# Nanobody substitutions against a YlxP-like protein

The target is a YlxP-like protein from Actinomycetes, possibly one domain of it. The site is mainly a face of β-strands, bordered by loops and a short helical stretch. All structures and outcomes here are computed, so they are plausible predictions that no experiment has checked.

Target: MTGPTGRGRVHRDMWIGWIEFDYLLGDVHSLKQKRSVTKPLLAEIRRKFAVSAAEVDHLDLHRRAAIGVTAVSPDRAHLTELLDTVERFGADRPDIQLVATRRRQISSYDID

Starting nanobody: EVQLVESGGGLVRAGGSLRLSCAASLRSLSGYVNIVGWFRQDPGKEREFVAAIDWNAGYTSYPDSVKGRFTISKDNARNAVYLQMNNLKPEDTAVYYCAVLRLQSIGFGAKFYWGQGTQVTVSS

Backbone model:
Amino acid sequence: MTGPTGRGRVHRDMWIGWIEFDYLLGDVHSLKQKRSVTKPLLAEIRRKFAVSAAEVDHLDLHRRAAIGVTAVSPDRAHLTELLDTVERFGADRPDIQLVATRRRQISSYDID
Amino acid sequence: EVQLVESGGGLVRAGGSLRLSCAASLRSLSGYVNIVGWFRQDPGKEREFVAAIDWNAGYTSYPDSVKGRFTISKDNARNAVYLQMNNLKPEDTAVYYCAVLRLQSIGFGAKFYWGQGTQVTVSS
Repeated sequence: MTGPTGRGRVHRDMWIGWIEFDYLLGDVHSLKQKRSVTKPLLAEIRRKFAVSAAEVDHLDLHRRAAIGVTAVSPDRAHLTELLDTVERFGADRPDIQLVATRRRQISSYDID
Repeated sequence: EVQLVESGGGLVRAGGSLRLSCAASLRSLSGYVNIVGWFRQDPGKEREFVAAIDWNAGYTSYPDSVKGRFTISKDNARNAVYLQMNNLKPEDTAVYYCAVLRLQSIGFGAKFYWGQGTQVTVSS
């Protein structure tokens, strides 16, 4: 059974945004050592921002991690500002190399 | 794969309270970026966002229409999310759906998983 679908009536949407940071981790030689780098980073992101965060790709690679960050808001402009701030934070990491950033922002009508 | 089962709906008089529950069937919601939320819909009307909680960080979000009256919460041990609805009004009458948003790196998308819904009816 599929859930409810959005149609052309007046309702408030939920705005959803996410960012994926693709990092190279440098001097890391095991998955356990990788977690000692990635777990504090995830905790810092969650602490500083009203967002969810997790490692979402490269889980079996020692020296690479994709960190996904997502947020929701009923206010589109607020979500945009939050994502701008998170993106700057993720790019300003002198201790790890950011290889790529991907970002997307959608309304709940765009998901079915 | 995520399966969601809502419960706690029913008939209540205006001013009353109900607590909705949503239990997830997957092994764990941890380890992925997850947002769990509630939506509601009357027949013939558009779906309305009601509440969301970030599973990992615990931050919550509400539209103005329910802010101060509705509270979303979670129970990690039971793999469950709750919606406490206080001071209910006839306009809160709707089918309430639980939904889970998971971030997916492949295709760089997000996928909602939906429950079957539970009816809430508020009479004066």

Numbering runs sequentially along each chain, without an antibody scheme. Substitutions are always in the nanobody, and their contact partners are always in the target. Each mutant is compared with the baseline, the best design so far.

## I35R + Y59R + G107Y

I35 in CDR1 rests on target V72, Y59 in CDR2 meets target A50 and the R46 backbone, and G107 in CDR3 grazes target R102. The mutant ranks lower and cannot be placed reliably. Arginine may suit the nonpolar V72 poorly, though any of the three could be responsible.

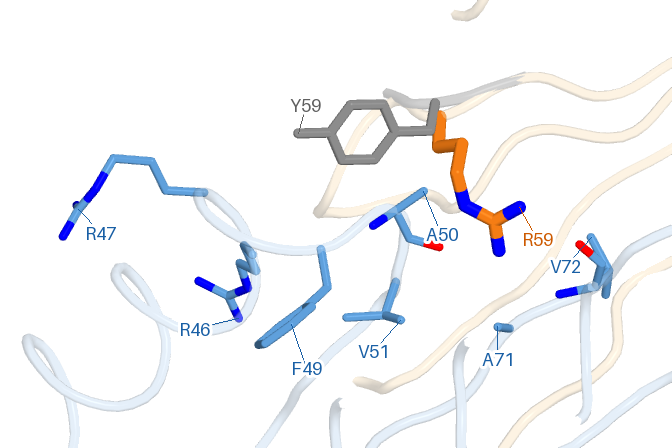
Y59R overlaid on the earlier pose near target R46 and A50, with the old side chain gray, the new one orange and the target blue. These views use one predicted model apiece and draw its polar contacts as dashes; a bond that most other predictions lack is treated as absent in the text.

## Y59V + F108M

Y59 hydrogen-bonds to the target R46 backbone, while F108 in CDR3 lies against target W18, E20, R102 and R103. This pair ranks higher and becomes the baseline. V59 keeps only target A50, and M108 has no stable partner. Binder I106 gains target E20, D22 and a backbone hydrogen bond to D57, so the benefit may come from CDR3 resettling.

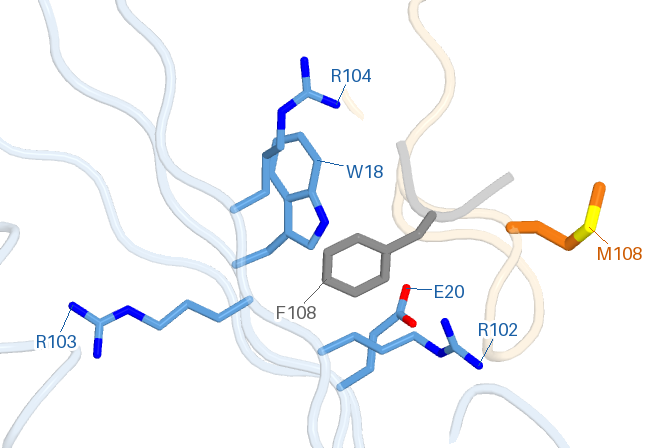
F108M beside target W18, E20, R102 and R103.

## D54E + L103W

D54 in CDR2 hydrogen-bonds to target S52, and L103 in CDR3 touches target W18, G68 and T70. The result ranks lower, with no dependable pose. Both side chains grow, which may crowd closely fitted positions.

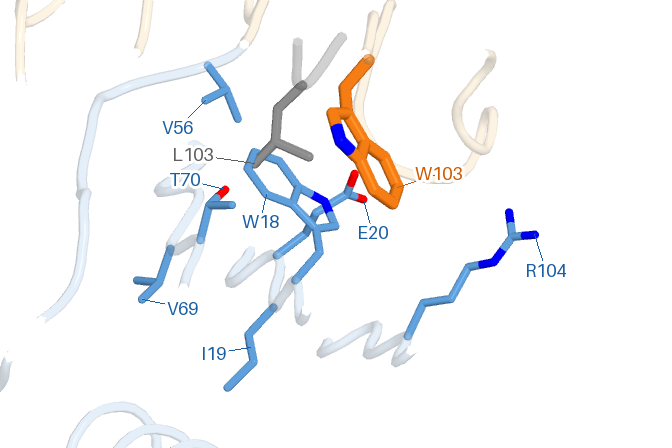
L103W near target W18, V56 and T70.

## L103I + S105W + I106R

L103 sits by target W18, S105 only brushes target E20, V56 and D57, and I106 contacts target E20, D22, D57 and A66. Ranking far higher, this mutant is the new baseline.

The pose shifts. W105 spreads over target W18, I19, E20, V56 and G68, and its backbone hydrogen-bonds to R102. I103 retains target W18, while R106 is only just in reach of target D57. The indole covering this largely nonpolar patch is a plausible cause, but its share is not isolated.

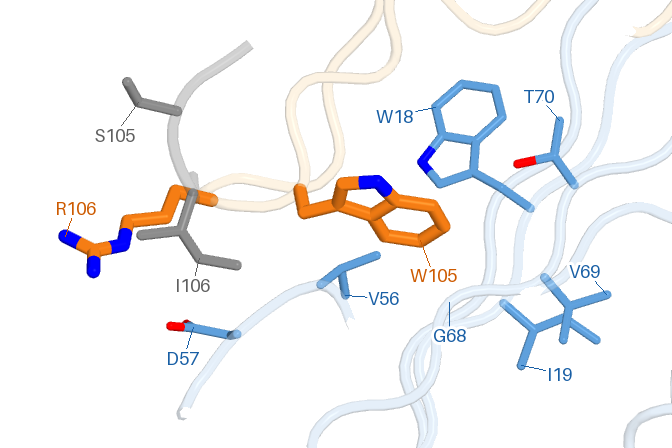
S105W and I106R near target W18, V56 and D57, with the old binder overlaid on the new pose.

## I103G + G109K

I103 leans on target W18, and G109 skims target W18 and R104. The mutant ranks far lower. G103 nearly loses W18, K109 finds no lasting partner, and binder W105 loses target I19 and its bond to R102. Glycine probably removes both nonpolar cover and support for the loop.

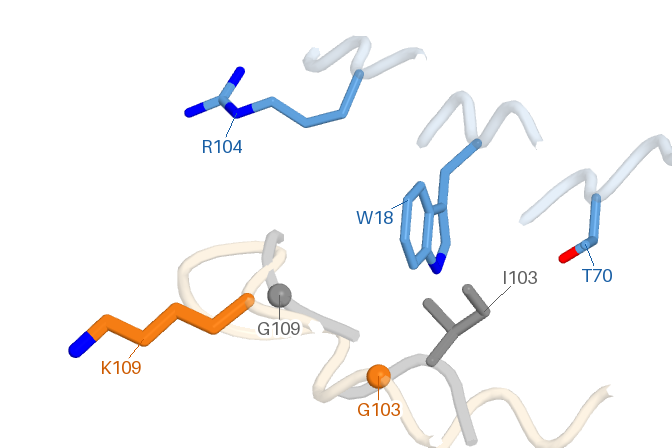
I103G and G109K beside target W18, T70 and R104.

## S30P + V33T + L101V

S30 and V33 in CDR1 have no persistent contacts at this stage, and L101 in CDR3 meets target I16. The combination ranks higher and is carried forward. P30 reaches target L59, T33 lightly touches target T70, and V101 keeps I16. Proline may stiffen CDR1 while adding a nonpolar contact.

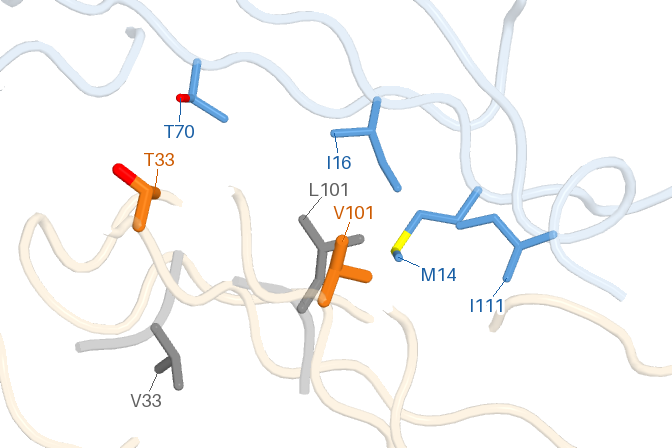
L101V and V33T near target I16 and T70.

## P30A + G31Y + I35D

P30 contacts target L59, G31 grazes target V56, and I35 covers target T70 and V72. These substitutions rank far lower, and the complex is left uncertain. Burying aspartate against V72 is likely costly, although the tyrosine could also disturb CDR1.

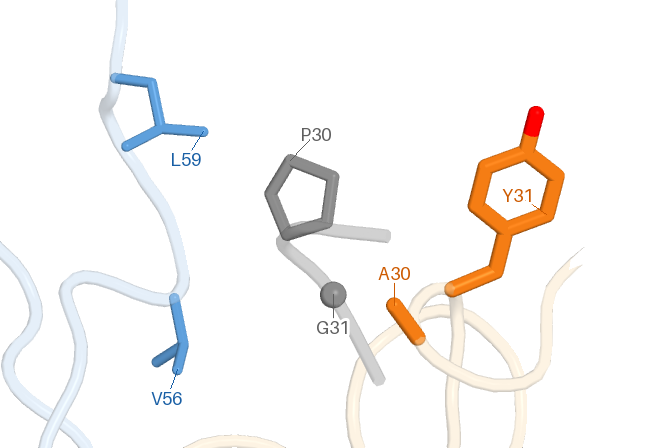
G31Y and P30A overlaid on the earlier pose near target V56 and L59.

## D54E + I103E + F112W

D54 bonds to target S52, I103 touches target W18, and F112 in CDR3 lies across target M14, I16, S108 and I111. The mutant ranks far lower. Yet E54 keeps its hydrogen bond, E103 adds a salt bridge to target R104, and W112 also reaches target I106. Stripping water from a carboxylate beside W18 may outweigh these gains, and binder M108 also loses W18 and R102.

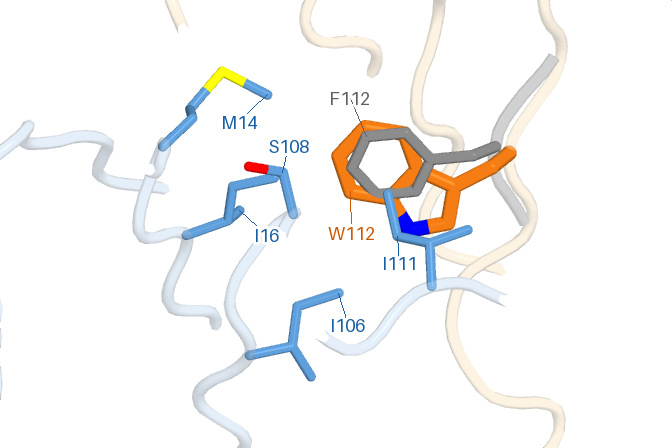
F112W among target M14, I16, I106 and I111.

## P30V + T33I + F112P

P30 meets target L59, T33 brushes target T70, and F112 spans target M14, I16, S108 and I111. This set ranks lower. I33 gains target S52, A53, A54 and T70, but V30 loses L59 and P112 retains only I111. Binder framework residues F39 and F49 lose target M14 and P74, respectively, so proline may be distorting the base of CDR3.

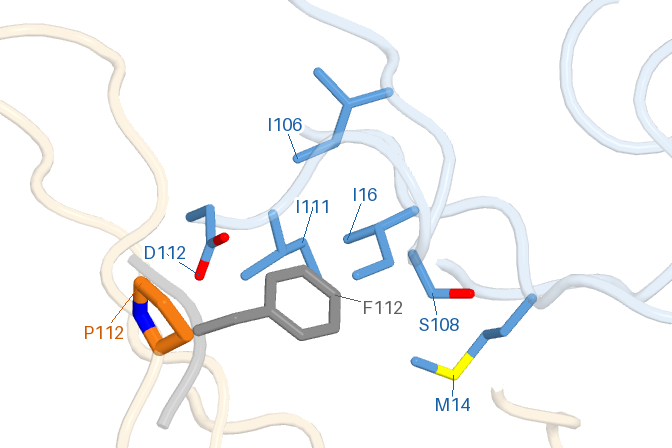
F112P near target M14, I16 and I111.

## P30T + D54N

P30 rests on target L59, and D54 hydrogen-bonds to target S52. Together the changes rank lower. N54 keeps its bond and adds others to target T70, while T30 loses L59 and binder W105 loses target I19. The extra polar contacts may come at the expense of fit elsewhere.

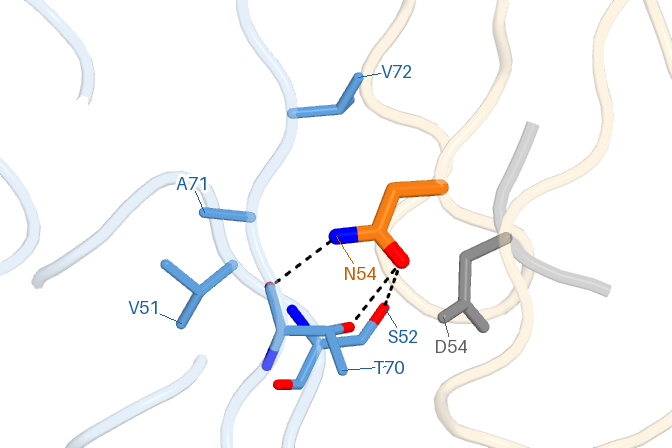
D54N beside target S52 and T70.

## G109R + F112I

G109 skims target W18 and R104, and F112 covers target M14, I16, S108 and I111. The mutant ranks higher and takes over as the baseline. R109 only grazes W18 and I112 keeps just I111, but binder V101 and A110 now also reach target I111. Replacing the ring may let these neighbors close around it.

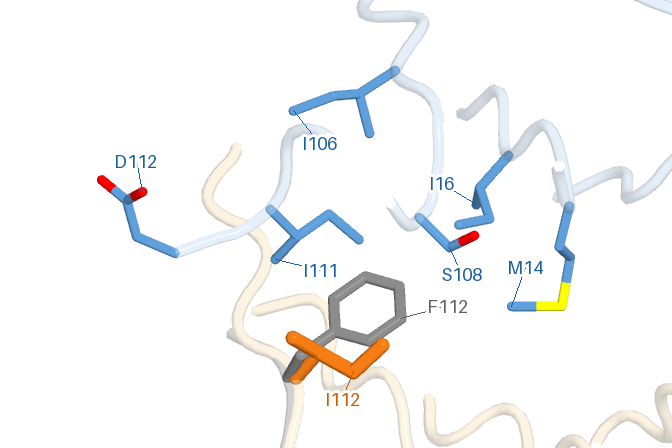
F112I near target M14, I16 and I111.

## I35L + K111R

I35 lies on target T70 and V72, while binder K111 is marginally in touch with target I111 and D112. The ranking is about the same, so the baseline stays. L35 adds target M14 and I16, and R111 remains peripheral. Both substitutions preserve side-chain character, which probably explains the tolerance.

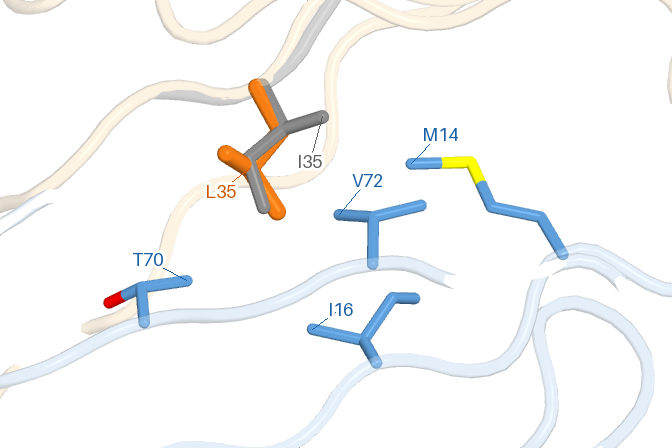
I35L among target M14, I16, T70 and V72.

## P30T + V101I + R109Y

P30 touches target L59, V101 meets target I16 and I111, and R109 grazes target W18. The mutant ranks level with the baseline and is not adopted. T30 holds L59 this time, I101 adds target M14, and the new tyrosine stays marginal. Proline thus appears dispensable at position 30 in this setting.

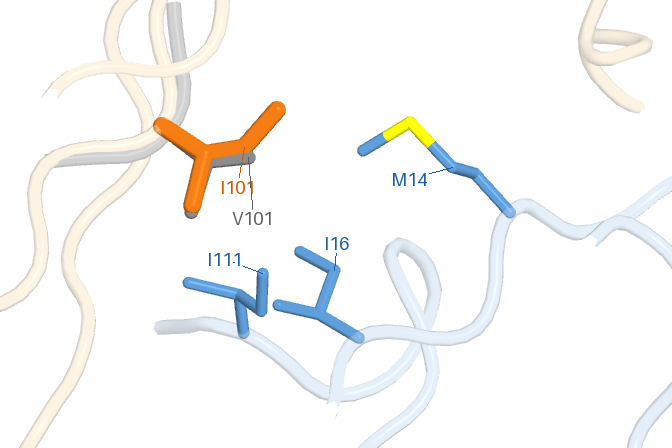
V101I beside target M14, I16 and I111.

## I35P + S61E

I35 covers target T70 and V72, and S61 in CDR2 hydrogen-bonds to the V72 backbone. This pair ranks lower. P35 keeps both partners, whereas E61 touches target V72 and P74 without the bond. That loss, or strain from proline in a nanobody strand, could account for the drop.

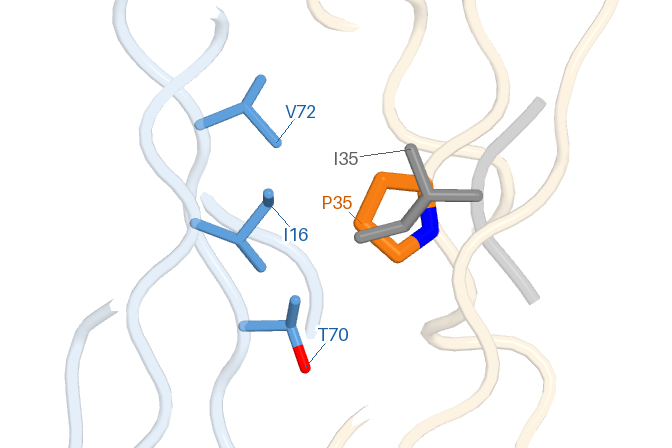
I35P near target I16, T70 and V72.

## I35A + V101N + R106P

I35 contacts target T70 and V72, V101 contacts target I16 and I111, and R106 now forms a salt bridge with target D57. The mutant ranks far lower, with no credible placement. It reduces nonpolar surface, removes a charge and constrains CDR3 all at once, so the causes cannot be separated.

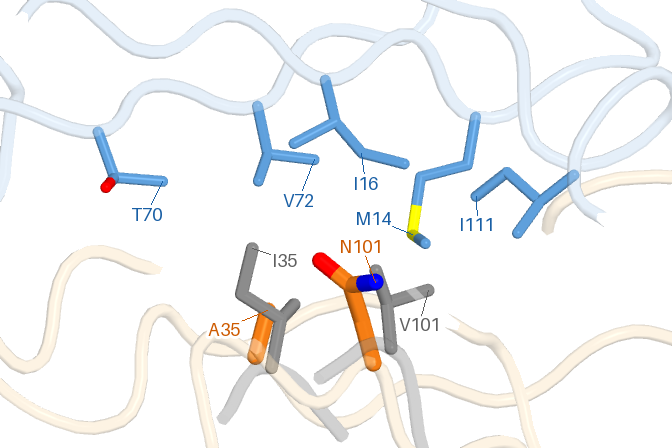
V101N and I35A overlaid on the earlier pose near target I16, V72 and I111.

## W105F + R109V

W105 spans target W18, I19, E20, V56, G68 and V69, while R109 only skims W18. The rank hardly moves, and the baseline is retained. F105 keeps W18, V56, G68 and the backbone bond to target R102, and V109 remains peripheral. A smaller aromatic ring seems enough to cover the core of this patch.

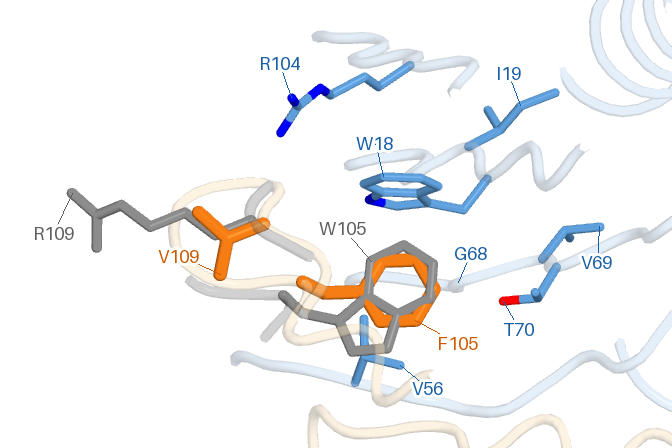
W105F and R109V near target W18, V56, G68 and R104.

## I103Q + M108D

I103 touches target W18, and M108 has by now settled against target W18, R102, R103 and R104. These changes rank far lower. Q103 hydrogen-bonds to R104 and D108 forms a salt bridge with R102, but D108 gives up W18. Polar pairing seems a poor exchange for nonpolar cover of this tryptophan.

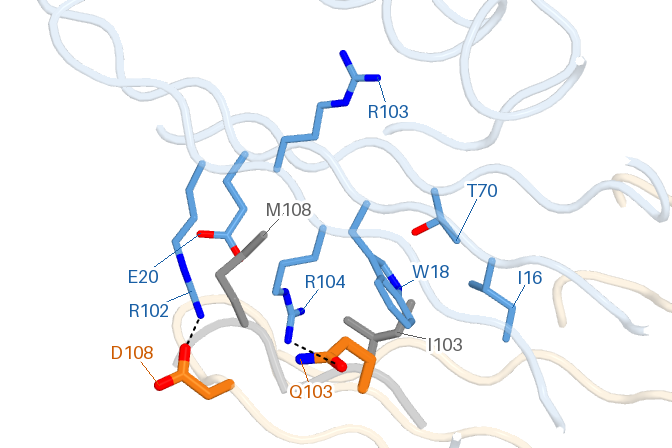
M108D and I103Q near target W18, R102 and R104.

## A52L + V59M + R109I

In CDR2, A52 grazes target M14 and V72, and V59 grazes target A50, V51 and S52; in CDR3, R109 brushes target W18. The mutant ranks far lower. L52 reaches V72, M59 reaches target R46 and S52, and I109 stays marginal. Binder T33, I35 and D54 lose close contact with target T70, V72 and S52, respectively, suggesting that the added bulk displaces its neighbors.

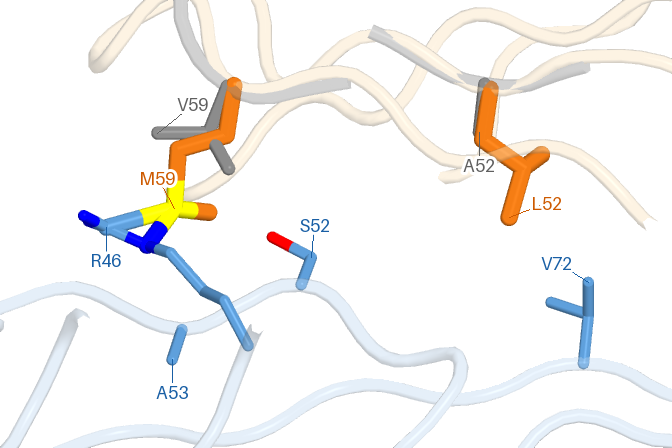
V59M and A52L near target R46, S52 and V72, with the old binder overlaid on the new pose.

## G31A + R106K + A110E

G31 skims target V56, R106 pairs with target D57, and A110 touches target W18 and I111. The result ranks about equal and is not kept. A31 remains marginal, K106 loses the salt bridge, and E110 adds target I106 and a salt bridge to target R104. Gain and loss may cancel, or neither bridge may matter much.

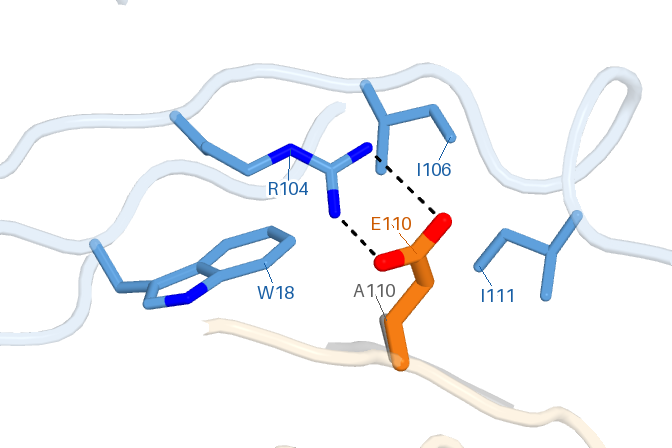
A110E among target W18, R104, I106 and I111.

## What the target wants from a binder

The best design carries S30P + V33T + Y59V + L101V + L103I + S105W + I106R + F108M + G109R + F112I. It ranks far higher than the start, and its interface is predicted with confidence.

Final nanobody: EVQLVESGGGLVRAGGSLRLSCAASLRSLPGYTNIVGWFRQDPGKEREFVAAIDWNAGVTSYPDSVKGRFTISKDNARNAVYLQMNNLKPEDTAVYYCAVVRIQWRGMRAKIYWGQGTQVTVSS

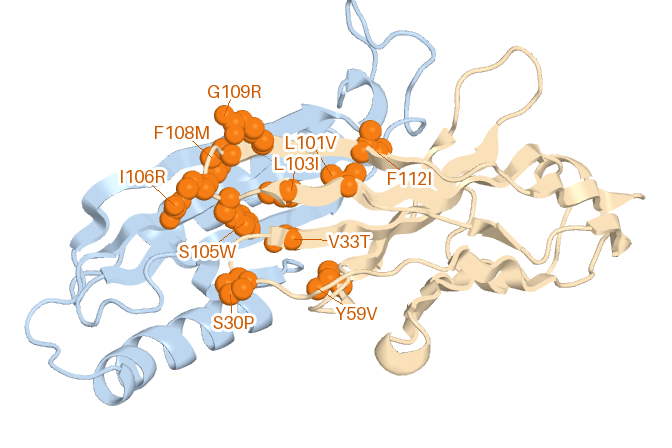
The final complex, with the target pale blue, the binder pale orange and the side chains changed from the start as orange spheres.

The predictions favor nonpolar cover of the strand face, centered on target W18. On the binder, this means an aromatic ring at 105, isoleucine at 103 and methionine at 108. Isoleucine or leucine at 35 suits target T70 and V72, while valine or isoleucine at 101 and isoleucine at 112 suit the region around target I16 and I111. Binder F39 and F49 add framework contact with target M14.

Short polar side chains, binder D54 and S61, are favored opposite target S52 and the V72 backbone. Binder position 109 accepts varied residues, and a charge is tolerated at 110.

The models argue against charged or shrunken residues at binder position 35, glycine or polar residues at 103, aspartate at 108, proline at 35 or 112, and extra bulk at 52 and 54. Because substitutions were made in groups, these preferences are inferences. Across the mutants, added hydrogen bonds and salt bridges do not appear to compensate for a poorer nonpolar fit.